# Shaping a nanobody against a phage helix-turn-helix protein

An arginine stands out on one of the target's loops, its long, charged side chain followed by two glycines that leave the backbone open to hydrogen bonds. The target is a helix-turn-helix DNA binding domain protein from an unclassified Caudoviricetes virus, and the binder is a nanobody. Every structure and every shift in binding here comes from computation, not experiment.

Target sequence: MSTTTNPAKEKMDRVTQAVIDNGWKRGGSIFNMNEDGCLRKRWTKSTGKTESILYFGIDVTTAEIVDFRGIIGNREQPVGEPSVENAIAFIQDNY

Starting nanobody: EVKLVESGGGLVQPGGSLRLSCAASGSGADFTESGWYRQTPGKQRDLVADIYTGESPNYGDSVKGRFTISRDNTKNTVYLQMNSLKPEDTAVYYCYGENEDYNRYWGQGTQVTVSS

In silico complex, binder last:
Amino acid sequence: MSTTTNPAKEKMDRVTQAVIDNGWKRGGSIFNMNEDGCLRKRWTKSTGKTESILYFGIDVTTAEIVDFRGIIGNREQPVGEPSVENAIAFIQDNY
Amino acid sequence: EVKLVESGGGLVQPGGSLRLSCAASGSGADFTESGWYRQTPGKQRDLVADIYTGESPNYGDSVKGRFTISRDNTKNTVYLQMNSLKPEDTAVYYCYGENEDYNRYWGQGTQVTVSS
């Protein structure tokens, strides 16, 4: 029986690959000085005059998604339940 | 273990320049993202500059055009060239790195003070 050795990494790799595949810019990790055991990322993409931003954070111990917010043109979007699949859907819909 | 050692901080007059260095060593110090944050008392760390392998650098808005981040992979060292320094650049500057396993490491910080 095999098991995943780092499920938080597995989830983050999937979202990160979608970011790369869809031309989103990686930059500027968000960091909390009070180390909460979470890995938090901010990605951006500009399409014409509109900038899209995705915040995605994951608890490195539990692999739970702890931050999932999509912003288009300064307006937070309804992105659905926190999941890798919904994060990828947001990335792909705003390519 | 992974160690990040900053150097190059100090006291400088407005309009002056400083070059910060951050030397990384140890197993796990093969970073995909490296950069600099700065912190003033009572505030969160602010992004100064970062660099991802294979991508152009990013800069905070207040330092664009004045600061330049670069990396020497043969020395495993990241540099921050700071030109046209202003009093509002006064802060503790922290380097950081993050590897392919998303492990993050921080240096101890170096004080930069810009004052007449």

Numbering runs sequentially along each chain, without an antibody scheme. The nanobody's CDR2 lies along the target loop around Arg26, while CDR3 reaches the target's Lys41, on a strand, and the helix bearing Lys9. Each trial modifies the reference, the best design so far, and only improvements are carried forward.

## Trial 1

Q: What do Glu100→Tyr and Tyr102→Arg do together in CDR3?

A: Predicted affinity falls sharply. Glu100 only grazes the target's Lys9, but Tyr102 packs against target residues Lys9, Met12, Asp13 and Leu39 and hydrogen-bonds to Asp13. The variant has no reliable placement. Losing that ring is a plausible cause, though the substitutions are not separated.

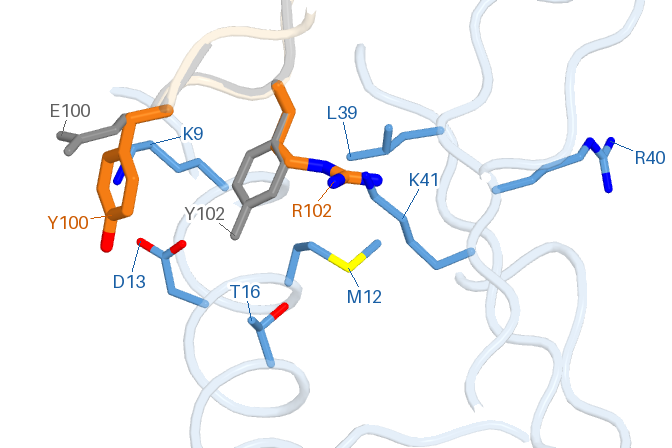
Glu100→Tyr and Tyr102→Arg overlaid on the earlier pose near target Lys9, Met12 and Asp13, with old side chains gray, new ones orange and target residues blue. Each close-up shows one of several predicted models, with close polar atoms joined by dashes; the text goes by what most predictions agree on, which may be fewer bonds.

## Trial 2

Q: How does Tyr52→Arg fare in CDR2?

A: It underperforms in silico. Tyr52 rests on the target's Arg26 and Gly27, whereas the arginine variant docks uncertainly. A flat ring probably suits this loop better than another positive charge.

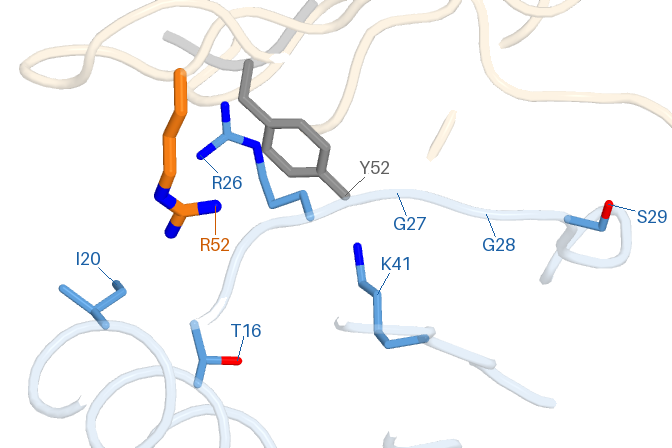
Tyr52→Arg with target Arg26, Gly27 and Lys41.

## Trial 3

Q: What follows from Glu33→Met in CDR1?

A: Predicted affinity rises, and this becomes the reference. Glu33 has a hydrogen bond to the target's Ser29 and a salt bridge to its Lys41; methionine merely brushes Lys41.

Elsewhere, the nanobody's Thr53 backbone bonds to target Arg26, Tyr96 packs on target Met33, and Arg104 bonds to the target's Cys38 backbone. Packing by the nanobody's Arg45, Arg104 and Trp106 is lost. The local contacts do not explain the gain, which may come from this resettling.

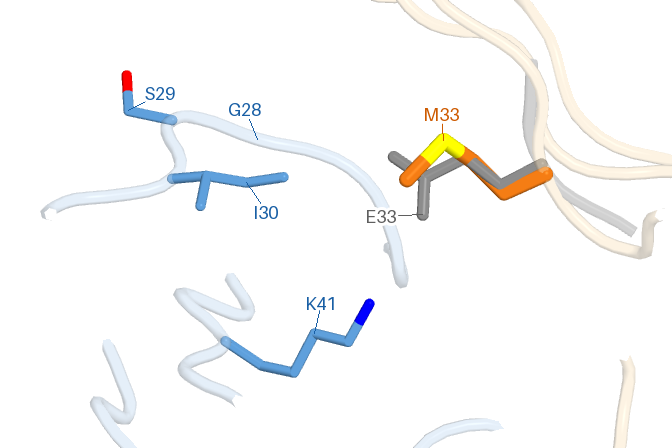
Glu33→Met with target Ser29 and Lys41.

## Trial 4

Q: What happens with Tyr102→Trp in CDR3?

A: The variant underperforms badly in silico. In the reference, Tyr102 packs on the target's Lys9, Met12 and Leu39 and hydrogen-bonds to its Asp13 and Thr16. Tryptophan, bulkier and lacking the hydroxyl, yields no trustworthy complex, so aromatic character alone seems insufficient.

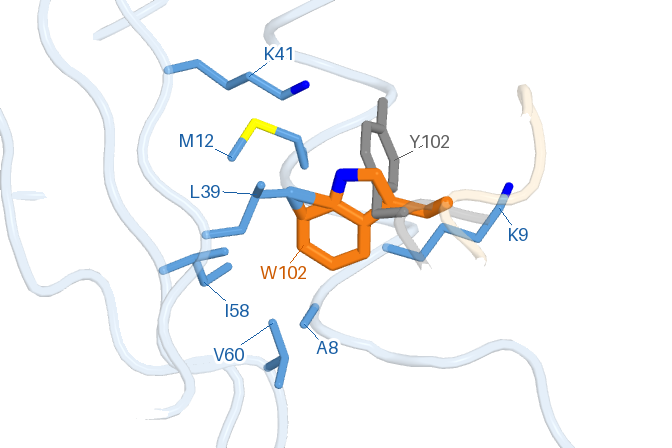
Tyr102→Trp with target Lys9, Met12 and Leu39.

## Trial 5

Q: What is the effect of Ser56→Phe in CDR2?

A: Predicted affinity drops steeply. Ser56 hardly reaches the target's Lys25, yet with phenylalanine the binding mode becomes uncertain. So faint a contact cannot explain this; the large ring might disturb the loop.

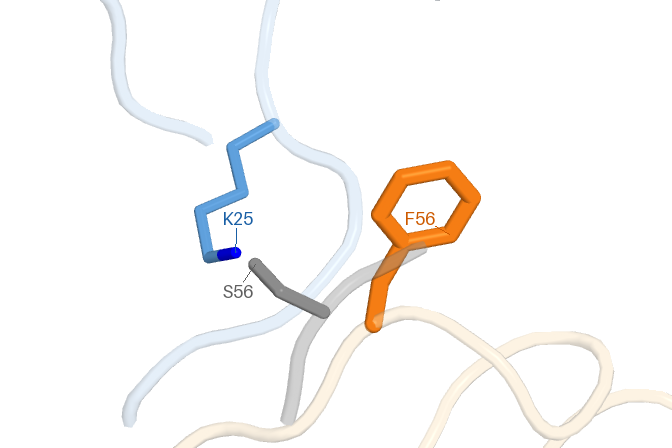
Ser56→Phe overlaid on the earlier pose beside target Lys25.

## Trial 6

Q: And Tyr102→Phe?

A: Modelled affinity falls a long way, and no dependable pose emerges. Phenylalanine keeps the ring and removes only the hydroxyl, suggesting that tyrosine's hydrogen bonds to the target's Asp13 and Thr16 help anchor CDR3.

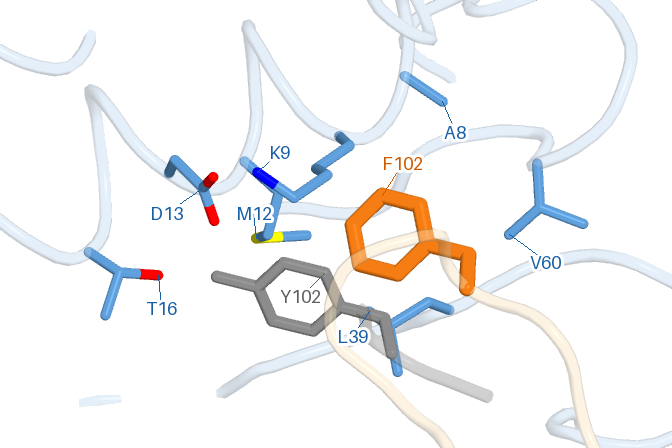
Tyr102→Phe with target Met12, Asp13 and Thr16.

## Trial 7

Q: How do Tyr96→Phe and Tyr102→Asn fare together in CDR3?

A: The pair heavily underperforms in silico. Tyr96 packs on the target's Met33 and Tyr102 against its helix, but the variant cannot be placed with confidence. Asparagine is polar, yet probably too short to replace tyrosine. That fits the earlier results at 102, although Tyr96→Phe may contribute.

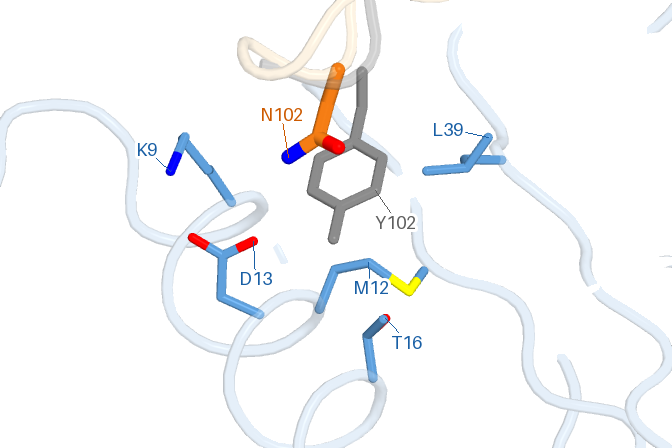
Tyr102→Asn overlaid on the earlier pose near target Met12, Asp13 and Thr16.

## Trial 8

Q: What does Glu98→Lys do in CDR3?

A: There is a large fall in predicted affinity. Glu98 forms a salt bridge with the target's Lys41, and the variant finds no convincing pose. Reversing the charge likely turns attraction into repulsion.

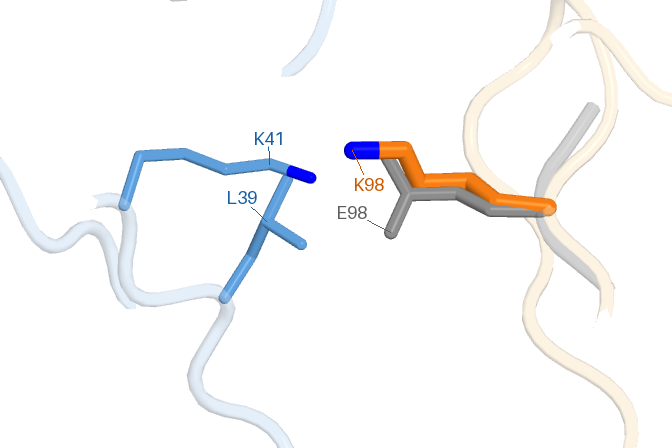
Glu98→Lys overlaid on the earlier pose near target Leu39 and Lys41.

## Trial 9

Q: What about Pro57→Arg in CDR2 with Glu98→Asp in CDR3?

A: Together they underperform by a wide margin in silico, leaving the docking unresolved. Aspartate keeps Glu98's charge but may fall short of the target's Lys41. Pro57 only skims the target's Lys25, but its rigidity could shape CDR2. Either substitution could be responsible.

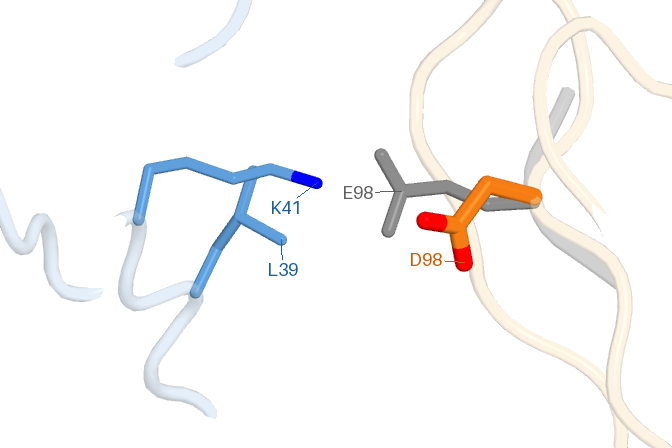
Glu98→Asp overlaid on the earlier pose near target Leu39 and Lys41.

## Trial 10

Q: What comes of Pro57→Gln?

A: Predicted affinity falls. Like proline, glutamine scarcely meets the target's Lys25. The nanobody's Met33 gains packing on target Gly28, but Thr53's bond and Glu55's packing with target Arg26 disappear, as does Tyr96's contact with target Met33. Proline may hold its neighbours in position.

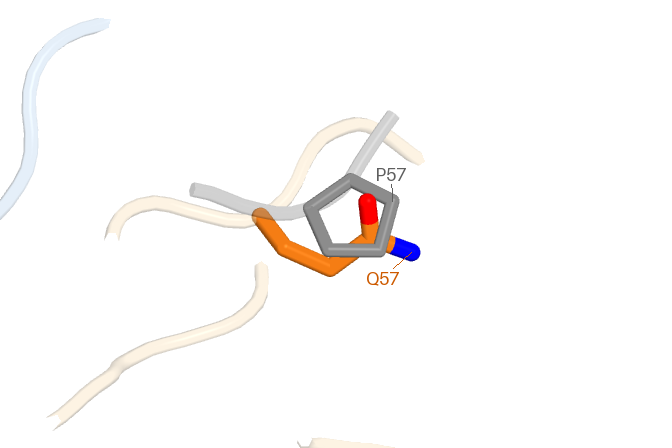
Pro57→Gln, with no target residue close enough to draw.

## Trial 11

Q: How does Tyr52→Gln compare with the reference?

A: It underperforms in silico. Tyr52 packs on the target's Arg26 and Gly27 and now also hydrogen-bonds to its Lys41; glutamine offers just a hydrogen bond to Arg26. The pose shifts, bringing the nanobody's Tyr37 onto target Phe31 while the Thr53 and Tyr96 contacts go. Hydrogen bonding apparently cannot replace the ring.

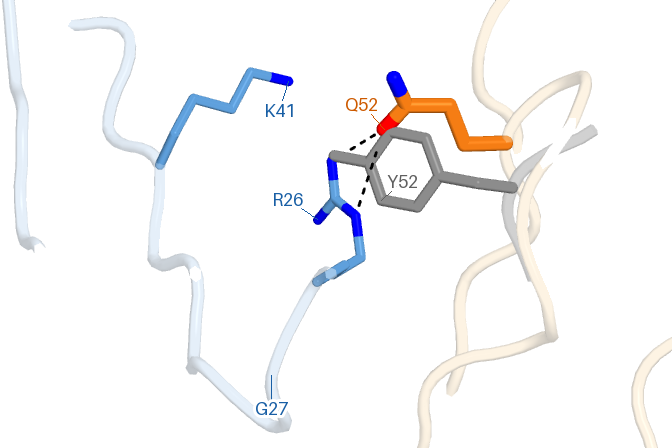
Tyr52→Gln with target Arg26, Gly27 and Lys41.

## Trial 12

Q: What happens with Asp101→Thr in CDR3?

A: Computed affinity falls markedly. Asp101 packs against the target's Lys9 and forms a salt bridge with it. Neutral threonine cannot pair charges, which may be why the variant lacks a credible pose.

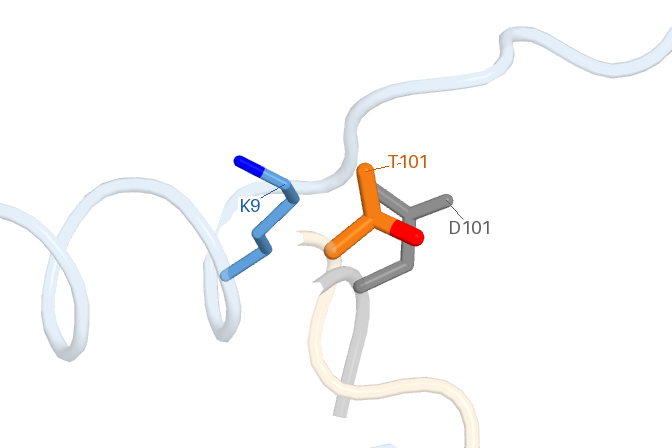
Asp101→Thr with target Lys9.

## Trial 13

Q: How does Tyr52→Arg fare now that the nanobody carries Met33?

A: This time the predicted loss is large, again with uncertain docking. Tyr52's hydrogen bond to the target's Lys41 is now at stake along with its packing, and arginine would probably be repelled by both that lysine and the target's Arg26.

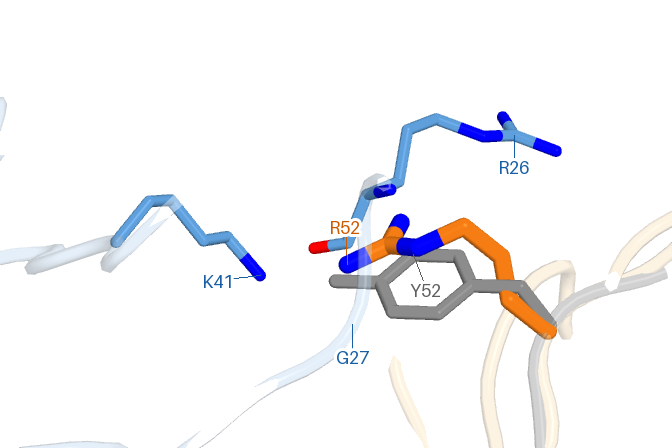
Tyr52→Arg overlaid on the earlier pose near target Arg26, Gly27 and Lys41.

## Trial 14

Q: What do Asn58→Gly in CDR2 and Tyr96→Phe in CDR3 do together?

A: The pair outperforms in silico and becomes the reference. Asn58's hydrogen bond to target Lys25 and packing on Gly27 give way to a glancing contact with Gly28. Phe96 has no stable contact, whereas tyrosine touched the target's Met33.

Meanwhile, the nanobody's Glu55 gains a bond to the target's Gly27 backbone. Arg104 switches from the target's Cys38 backbone to that of Asn32, and comes near Lys41. The benefit may be indirect, and neither substitution can be credited alone.

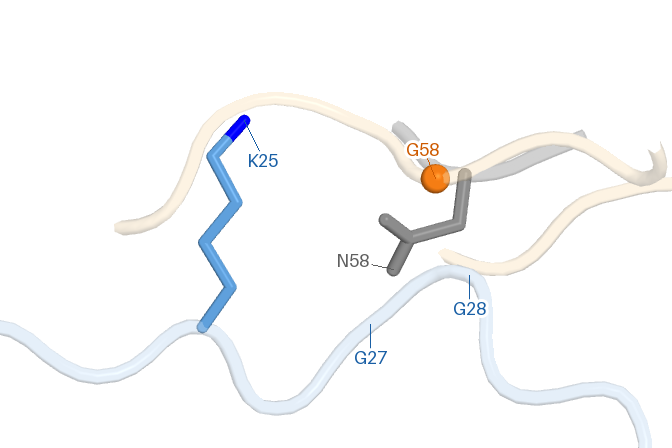
Asn58→Gly with target Lys25, Gly27 and Gly28.

## Trial 15

Q: What is the result of Arg104→Gln in CDR3?

A: Predicted affinity rises, so the substitution joins the reference. Arg104 hydrogen-bonds to the target's Asn32 backbone and Asn34, but puts positive charge near its Lys41. Neutral glutamine keeps those bonds, adds one to the Asn34 backbone and packs on target Met33 and Asn34.

The nanobody's Tyr52 also gains a bond to target Asn32, while Tyr102 bonds through its backbone to target Asn34 and packs on Lys41. Less repulsion and a closer polar fit probably both help.

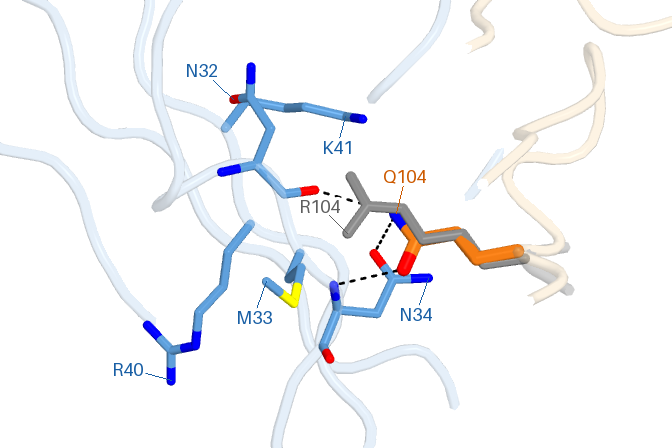
Arg104→Gln with target Asn32, Met33, Asn34 and Lys41.

## Trial 16

Q: How does Glu98→Tyr fare?

A: It underperforms severely in silico. The salt bridge to the target's Lys41 is gone. In a different pose, tyrosine packs on target Asn34, Leu39 and Val60 and bonds to the Asn34 backbone, but these contacts apparently do not compensate.

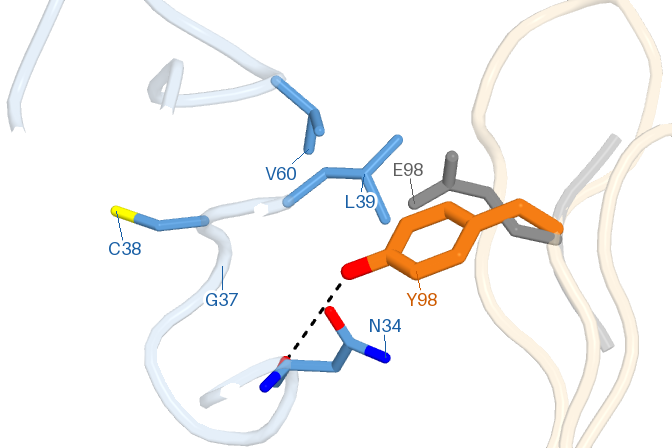
Glu98→Tyr near target Asn34, Leu39 and Val60, with the old binder overlaid on the new pose.

## Trial 17

Q: What does Gln104→Ala do?

A: Predicted affinity falls substantially. Alanine loses glutamine's bonds to the target's Asn32 and Asn34 and only grazes its Met33. The nanobody's Tyr52 and Tyr102 lose their bonds to those asparagines too, and Tyr37 leaves target Ile30. Since alanine is also neutral, removing arginine's charge seems insufficient without glutamine's reach and amide.

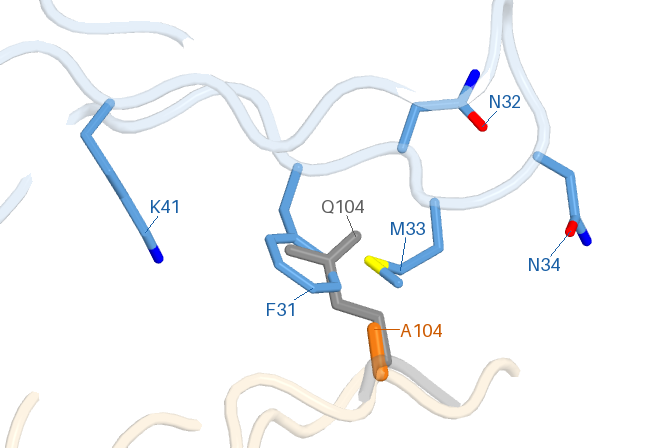
Gln104→Ala with target Asn32, Met33 and Asn34.

## What this target wants

The best design comes from trial 15 and carries Glu33→Met, Asn58→Gly, Tyr96→Phe and Arg104→Gln. It far outperforms the start in silico, with a moderately confident predicted interface.

Final nanobody: EVKLVESGGGLVQPGGSLRLSCAASGSGADFTMSGWYRQTPGKQRDLVADIYTGESPGYGDSVKGRFTISRDNTKNTVYLQMNSLKPEDTAVYYCFGENEDYNQYWGQGTQVTVSS

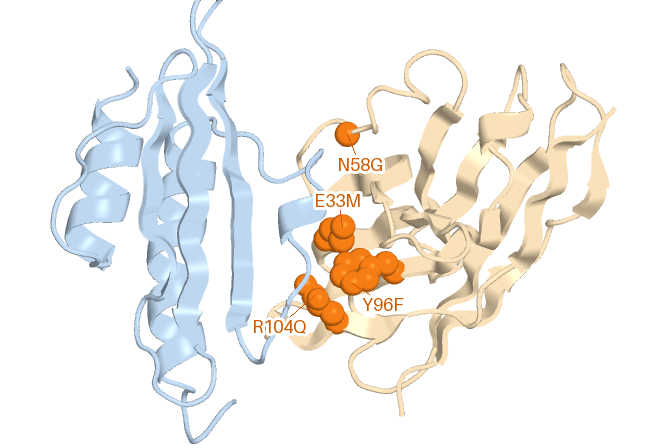
The final complex, with the target pale blue, the binder pale orange and side chains that differ from the start as orange spheres.

In CDR3, the predictions favor tyrosine at 102, with its ring against the target's Lys9, Met12 and Leu39 and its hydroxyl available to Asp13. They favor acidic Glu98 and Asp101 opposite the target's Lys41 and Lys9, and a neutral amide at 104 for its Asn32 and Asn34.

In CDR2, they favor Tyr52 lying on the target's Arg26 and Gly27, with Ser56 and Pro57 left intact. The nanobody's Asp50, Thr53 and Glu55 also bond to that target loop, and framework residues Tyr37, Leu47 and Trp106 add packing, though none of these is varied. Methionine is preferred at nanobody position 33, while Gly58 and Phe96 are supported only as a pair.

The predictions argue against positive charge near the target's Arg26 or Lys41, a bulky ring at nanobody position 56, and giving up the tyrosines at 52 and 102 or the acids at 98 and 101.